Side-chain replacements in a nanobody against an Aspergillus bis(5'-adenosyl)-triphosphatase

The target, bis(5'-adenosyl)-triphosphatase: MSAAVKGAQIYFGPFLVTSQVFHITPLSFALVNLKPILPGHVLVSPRRRVPRVADLTAAETADLFLTVQRVGRMVERVYGASSLNIAVQDGPEAGQSVAHVHTHIIPRKRADLDLSLIPL

The starting nanobody: QVQLQESGGGLVQAGGSLRLSCAASGTDISNDVMGWYRQAPGKEREFVAAISSGGSTRYADSVKGRFTISRDNAKNTVYLQMNSLKPEDTAVYYCAVLRLGLSGELRPAYWGQGTQVTVSS

Here is the predicted structure of the unmutated complex.
């Protein structure tokens, strides 16, 4: 986790998340997930509160995915992972619970799945 | 492209045994969670058994003590030993590769073609 963001307030949807943010770019930010699926599950979002991928500007789209690339590389190294899930749920029918674009980054490695995760 | 080929199904009398095999091609499954599911006529597919890459197993209550899932990573194959078979076990049995879903559950991502098991009374 990076040092606290100086003087800036950062929102994810309606939620103030400045204390969860560990990386900032001109148009994006990365934050720790309060309910991670697996250790190292983080989110990357545009700084502007925009609900859908289609509504991003070209600059926002580029900055967002470059940030995903950088954060993904870091998370993979820190958690000793060999792979990443990188996913966006774009819209409420796809499971988006906060109307603010966010990319999930989930580090993956051998034997990281517990069978209790199988719904019966 | 992942392909799963089940074999070993057939007709068996109640109380009998069958061993199903699931041979994978197009990927090495040694690091995957593998599962068996079944579908009886007119019913939805239901979970039967799963095995982790490290060999831990999980079973549906209806088959515990009668069915055993195993794997042979050198042969890229998963097995289901079915003992003490009952007419209620009659179904098409499917092998599956389970993957982590976006909501945090493990669920089938790739399916085999299925193999019919029929248990007569």
């Amino acid at each position: 986790m990076s040092a606290a963001v100086k003087g800036a307030q950062i929102y994810f949807g309606p939620f103030l998340v400045t204390s969860q943010v560990f990386h900032i770019t001109p148009l994006s930010f990365a934050l720790v997930n309060l309910k991670p699926i697996l250790p190292g599950h983080v989110l990357v979002s545009p700084r502007r509160r925009v609900p859908r991928v289609a509504d991003l500007t070209a600059a926002e789209t580029a900055d967002l995915f470059l940030t995903v690339q950088r954060v993904g590389r870091m998370v993979e190294r820190v958690y000793g992972a060999s792979s990443l899930n990188i996913a966006v749920q774009d819209g409420p029918e796809a499971g988006q619970s906060v109307a603010h674009v966010h990319t999930h980054i989930i580090p993956r490695k051998r034997a990281d799945l517990d069978l209790s995760l199988i719904p019966l | 492209q992942v392909q799963l080929q089940e074999s070993g199904g057939g007709l068996v009398q109640a109380g009998g045994s069958l061993r199903l095999s699931c041979a994978a091609s197009g990927t090495d499954i040694s690091n995957d969670v593998m599962g068996w599911y079944r579908q009886a006529p007119g019913k939805e597919r239901e979970f039967v058994a799963a095995i982790s890459s490290g060999g831990s197993t999980r079973y549906a209550d209806s088959v515990k003590g009668r069915f055993t899932i195993s794997r042979d990573n050198a042969k890229n194959t998963v097995y289901l030993q079915m003992n003490s078979l009952k007419p209620e076990d009659t179904a098409v049995y499917y092998c599956a590769v389970l993957r982590l879903g976006l909501s945090g559950e493990l669920r089938p991502a790739y399916w085999g073609q299925g193999t019919q098991v029929t248990v007569s009374s």

The site was largely nonpolar. It comprised the target's stretch from R110 to L120, which includes a short helix at L115 to L117, along with loop residues I37, L38 and Q89 and nearby strands. All three nanobody CDRs and framework residue F47 touched it. Numbering is sequential along each chain and follows no antibody scheme.

All structures and binding effects described here were computed, and none was measured in a laboratory. Each design was made from, and compared with, the best so far, called the template. Replacements were always in the binder.

The first design, S52L/S56H in CDR2, scored far below the starting nanobody in the prediction. Binder S52 had rested against target L115, which S56 only grazed, and the variant could not be placed reliably. Larger side chains may have crowded this spot, though neither was tested alone.

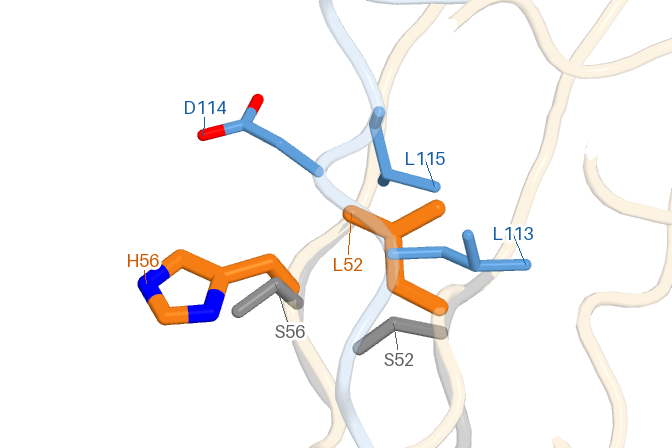
S52L/S56H laid onto the earlier design's pose near target L113, D114 and L115, with old side chains gray, new ones orange and target residues blue. In every panel, a dashed line is a polar contact in that particular model; a bond that most other predictions lack is treated as absent in the text.

E105D in CDR3 left the predicted ranking essentially unchanged. The shorter aspartate kept the negative charge and still lay against target P119, so this contact apparently did not need glutamate's reach.

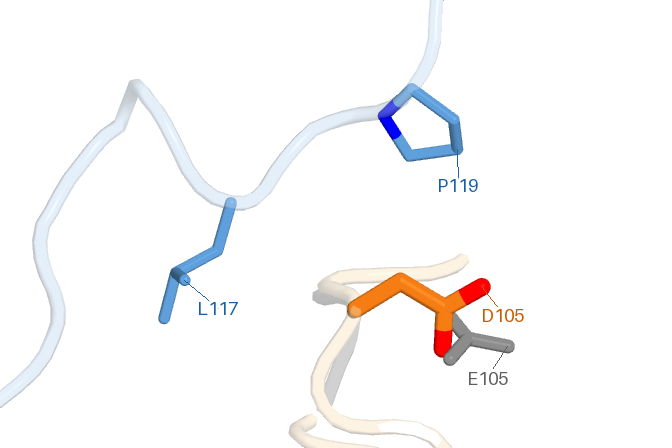
E105D beside target L117 and P119.

For S30A/L106V, the predicted effect was neutral. Binder position 30 lost a faint contact with target R110, while S53 settled against target A111. Like leucine, valine at 106 touched target L113, L117 and I118 and kept a backbone-to-backbone hydrogen bond with L117.

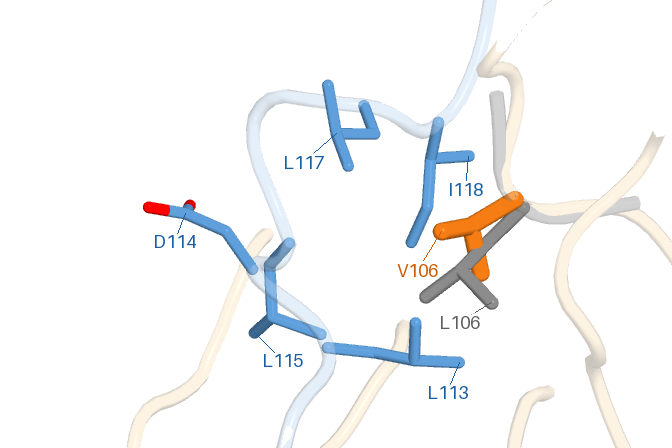
L106V among target L113, L115, L117 and I118.

S103A/G104A was predicted to destabilize the complex severely, and no dependable binding mode emerged. Both original residues had only brushed target I37, with G104 also skimming L117. Such light contacts did not explain the loss, which may have reflected a change in the shape of CDR3.

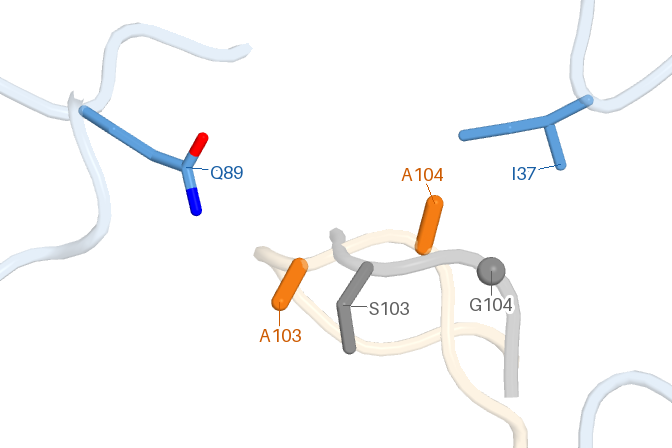
S103A/G104A near target I37 and Q89.

G104M came out level with the template in the prediction. The flexible methionine reached target I37, H104 and I106, and binder S53 gained contact with target A111, but binder L102 lost Q89. Glycine was evidently dispensable here, which cast some suspicion on S103A in the previous design.

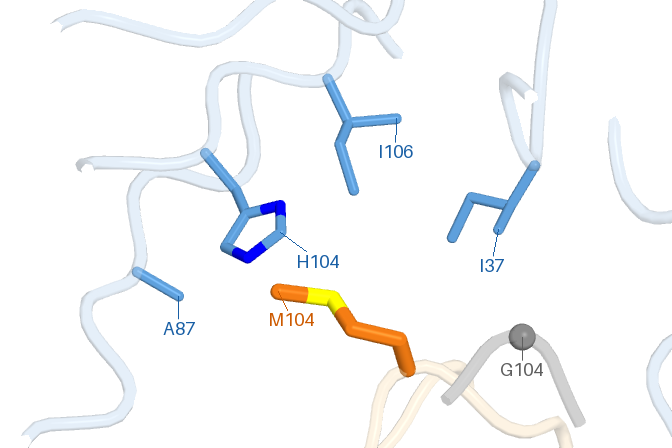
G104M with target I37, A87, H104 and I106.

S53T/R58L also ranked about the same in the model. Threonine, like serine, hardly reached target A111. Binder R58 had hydrogen-bonded to the backbone of target L115 and I118; leucine gave up those bonds but lay against L115, I118 and L120, while binder V33 lost L115. Nonpolar contact may have compensated for the missing bonds.

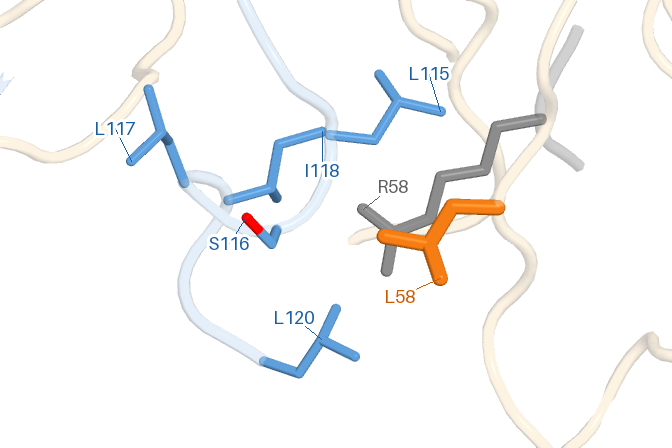
R58L beside target L115, I118 and L120.

L100V came out far behind in the prediction. Binder L100 had nestled among target I37, L38, R108 and L113, and with valine the model found no convincing pose. Valine is shorter and branches nearer the backbone, so it probably could not fill the same space.

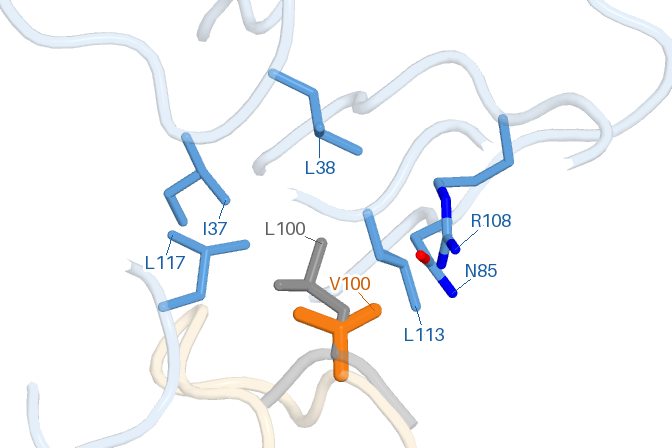
L100V with target I37, L38, R108 and L113.

S52N/L106I was predicted to stabilize the complex and became the template. Asparagine kept the contact with target L115 and added a hydrogen bond to the L113 backbone, while binder S53 gained one to the backbone of target A111. Isoleucine preserved the contacts leucine had made. The new bonds offered a plausible explanation, but the two replacements were not separated.

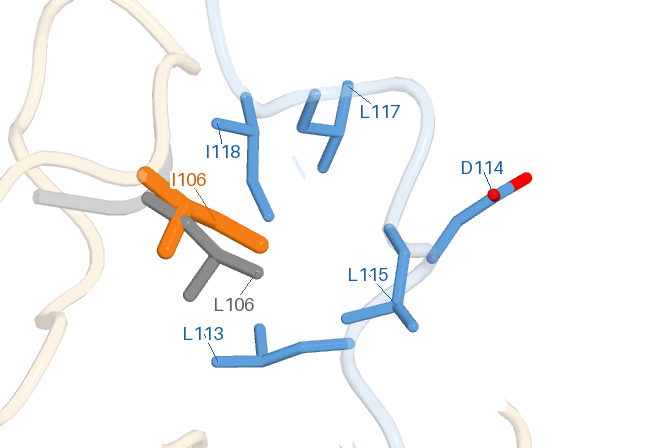
L106I among target L113, L115, L117 and I118.

G54S made no appreciable difference to the prediction and was not kept. Serine, like glycine, sat at the fringe of target A111, where its hydroxyl found no evident partner.

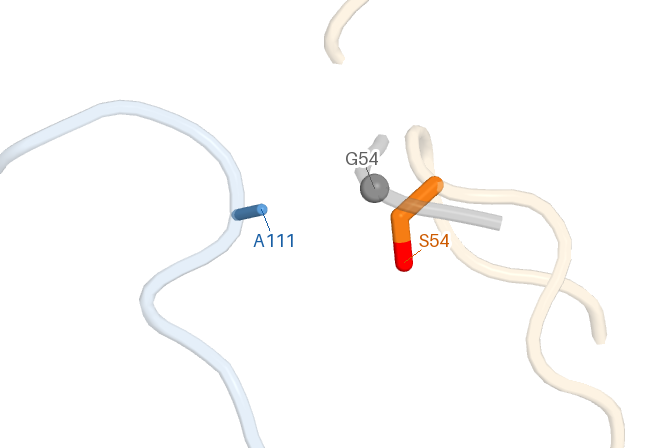
G54S near target A111.

The predicted effect of L98Y/E105D was negative. Tyrosine still touched target I118, and aspartate P119. Binder N31 gained contact with target R110, but V33 lost L115, F47 lost I118 and S53 lost its bond to A111. Since E105D had been neutral earlier, the bulky tyrosine was the likelier cause, perhaps by displacing its neighbours.

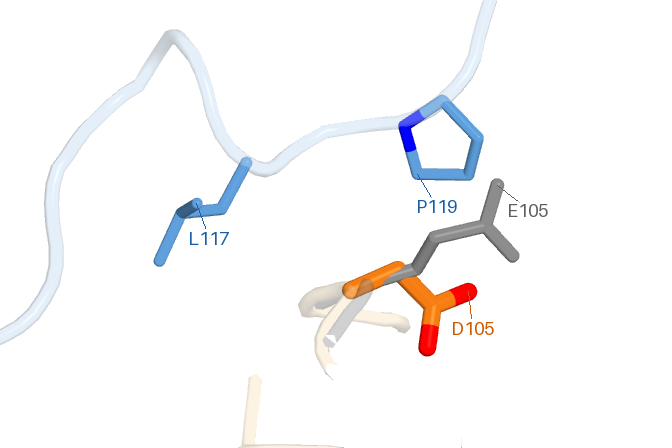
E105D, from L98Y/E105D, beside target L117 and P119.

N31Y/L100K ranked far worse in the prediction and could not be positioned with any certainty. Binder N31 had been only loosely associated with target R110 in this template. Lysine at 100 would have brought a positive charge among nonpolar target residues and close to R108, a likely penalty, although the tyrosine may also have contributed.

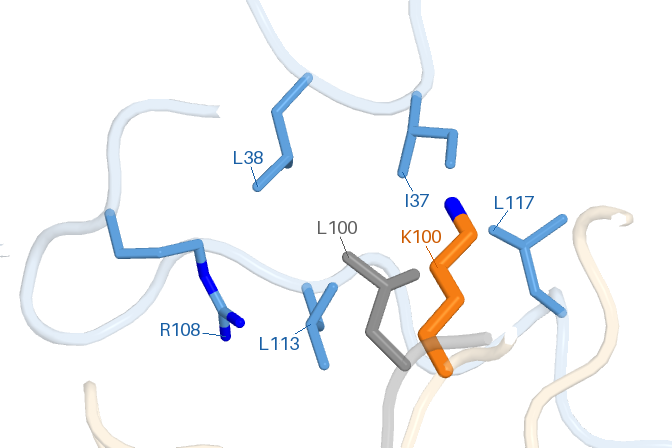
L100K with target I37, L38, R108 and L113.

S53A/G55V scored above the template in the prediction, and both replacements were carried forward. Alanine traded serine's hydrogen bond to target A111 for close contact with R110 and A111, and the backbone of binder S30 gained a bond to R110. Position 55 made no lasting target contact before or after. A snugger fit around R110 may have helped, though an indirect effect of valine remained possible.

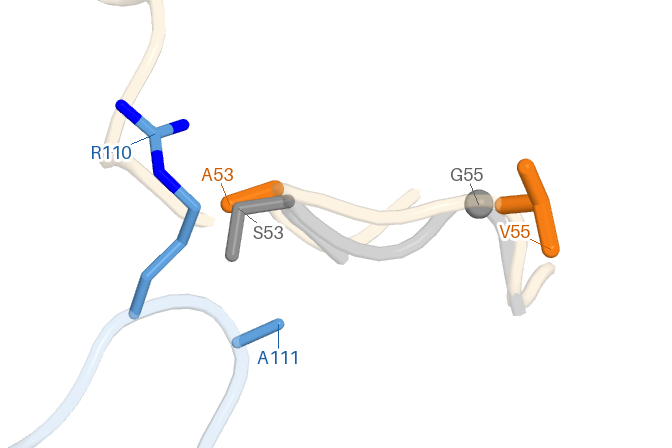
S53A/G55V near target R110 and A111.

I51L/E105D came out behind in the model. Binder position 51 stayed at the margin of target L115, and position 105 stayed on P119, so the contacts gave no explanation. The earlier neutrality of E105D pointed tentatively to I51L.

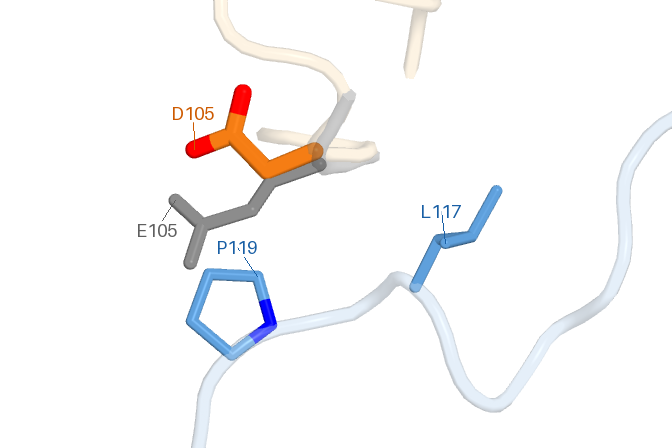
E105D, from I51L/E105D, beside target L117 and P119.

R58Y/I106V was predicted to destabilize the complex greatly. Tyrosine touched target L115 and S116 but lost arginine's backbone bonds and its contact with L120. Valine lost target L117, including the backbone bond, while binder A50 lost L115 and E105 lost P119. Valine had been tolerated at 106 in an earlier design, so the rigid ring at 58, or the combination, may have unsettled this stretch.

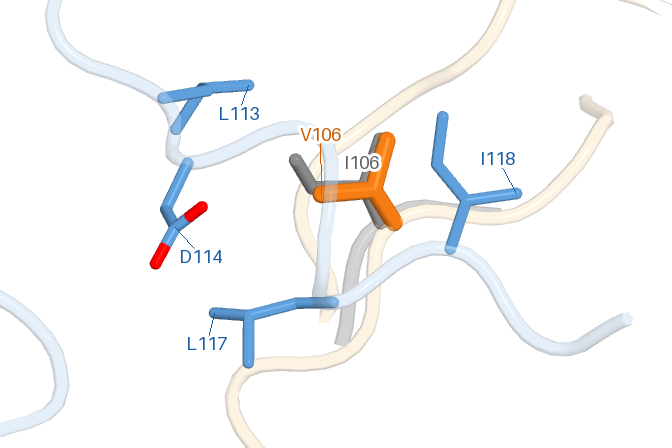
I106V with target L113, L117 and I118.

For N52T/I106L, the predicted effect was strongly negative. Both positions kept their contacts, yet binder V33 and A50 lost target L115, and S30 lost its bond to R110. Leucine at 106 had served in the starting nanobody, which suggested that the branched threonine fitted poorly beside L115, though this was not isolated.

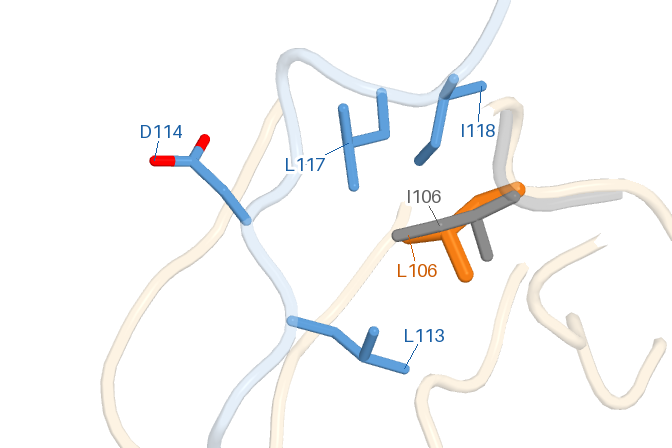
I106L with target L113, L117 and I118.

G101T ranked better in the prediction and became the template. Threonine, like glycine, only grazed target I37, so direct contacts did not account for the gain. It may have restricted the flexibility of CDR3 between binder L100 and L102.

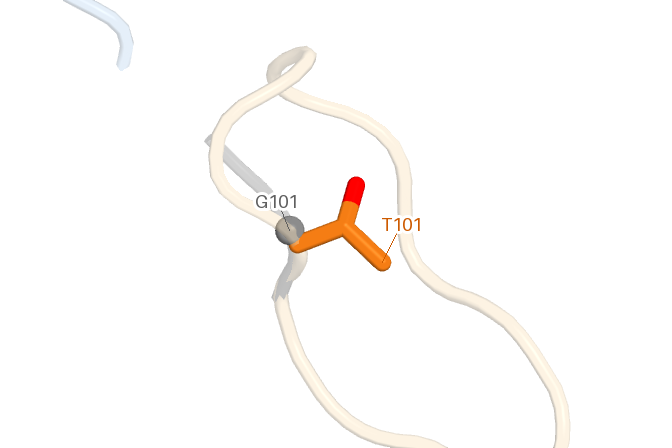
G101T, with no target residue close enough to be drawn.

N31K/R107M scored below this template in the model. Binder N31 had by then formed a hydrogen bond to target R110; lysine scarcely reached it, and binder A53 lost contact with it too. Methionine at 107 lay on target P119 as arginine had. Repulsion between lysine and R110 was a reasonable, unconfirmed explanation.

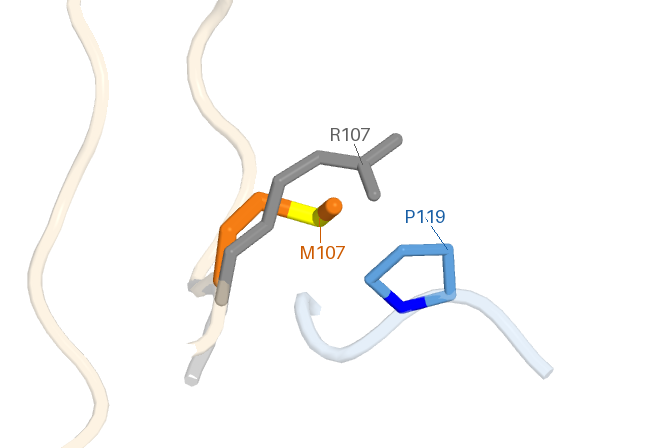
R107M beside target P119.

G54Y/I106R came out far behind in the prediction, with no trustworthy placement. Arginine put a charge where isoleucine had fitted among target L113, L117 and I118, and tyrosine added bulk near target A111. Either could have disrupted the interface.

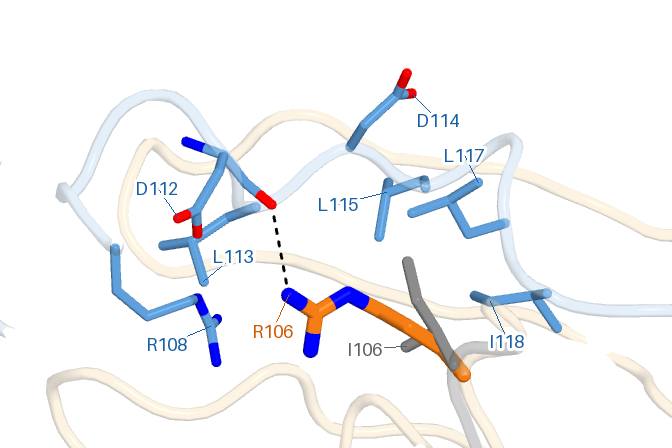
I106R with target L113, L115, L117 and I118.

The best design overall carried S52N/S53A/G55V/G101T/L106I. It ranked far better than the start in the prediction, and its interface was modelled with confidence.

Its sequence: QVQLQESGGGLVQAGGSLRLSCAASGTDISNDVMGWYRQAPGKEREFVAAINAGVSTRYADSVKGRFTISRDNAKNTVYLQMNSLKPEDTAVYYCAVLRLTLSGEIRPAYWGQGTQVTVSS

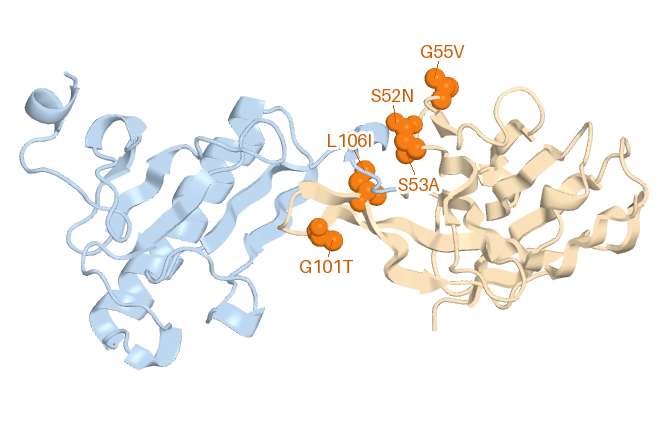
The whole final complex, with the target pale blue, the binder pale orange and side chains that differ from the start as orange spheres.

The predictions favored a binder that covered the target's nonpolar patch with closely fitting side chains. They favored leucine at binder position 100 against target I37, L38 and L113, and an aliphatic residue at 106, isoleucine in the best design, against L113, L117 and I118, with its backbone bonded to L117. Binder V33, A50 and N52 surrounded target L115, while F47 and L98 covered I118. Binder R58 added bonds to the target backbone, though leucine was tolerated there.

At the edges, the favored design held target R110 through binder N31 and the backbones of S30 and A53. It had threonine at 101 and kept L102 against target Q89 and H104. Methionine at 104, aspartate at 105 and serine at 54 were accepted without predicted gain.

The clearest thing to avoid was shortening L100 to valine. On the less certain evidence of paired replacements, the predictions also disfavored positive charge at 31, 100 or 106, tyrosine at 58 or 98, leucine at 51, leucine or threonine at 52, and alanine at 103.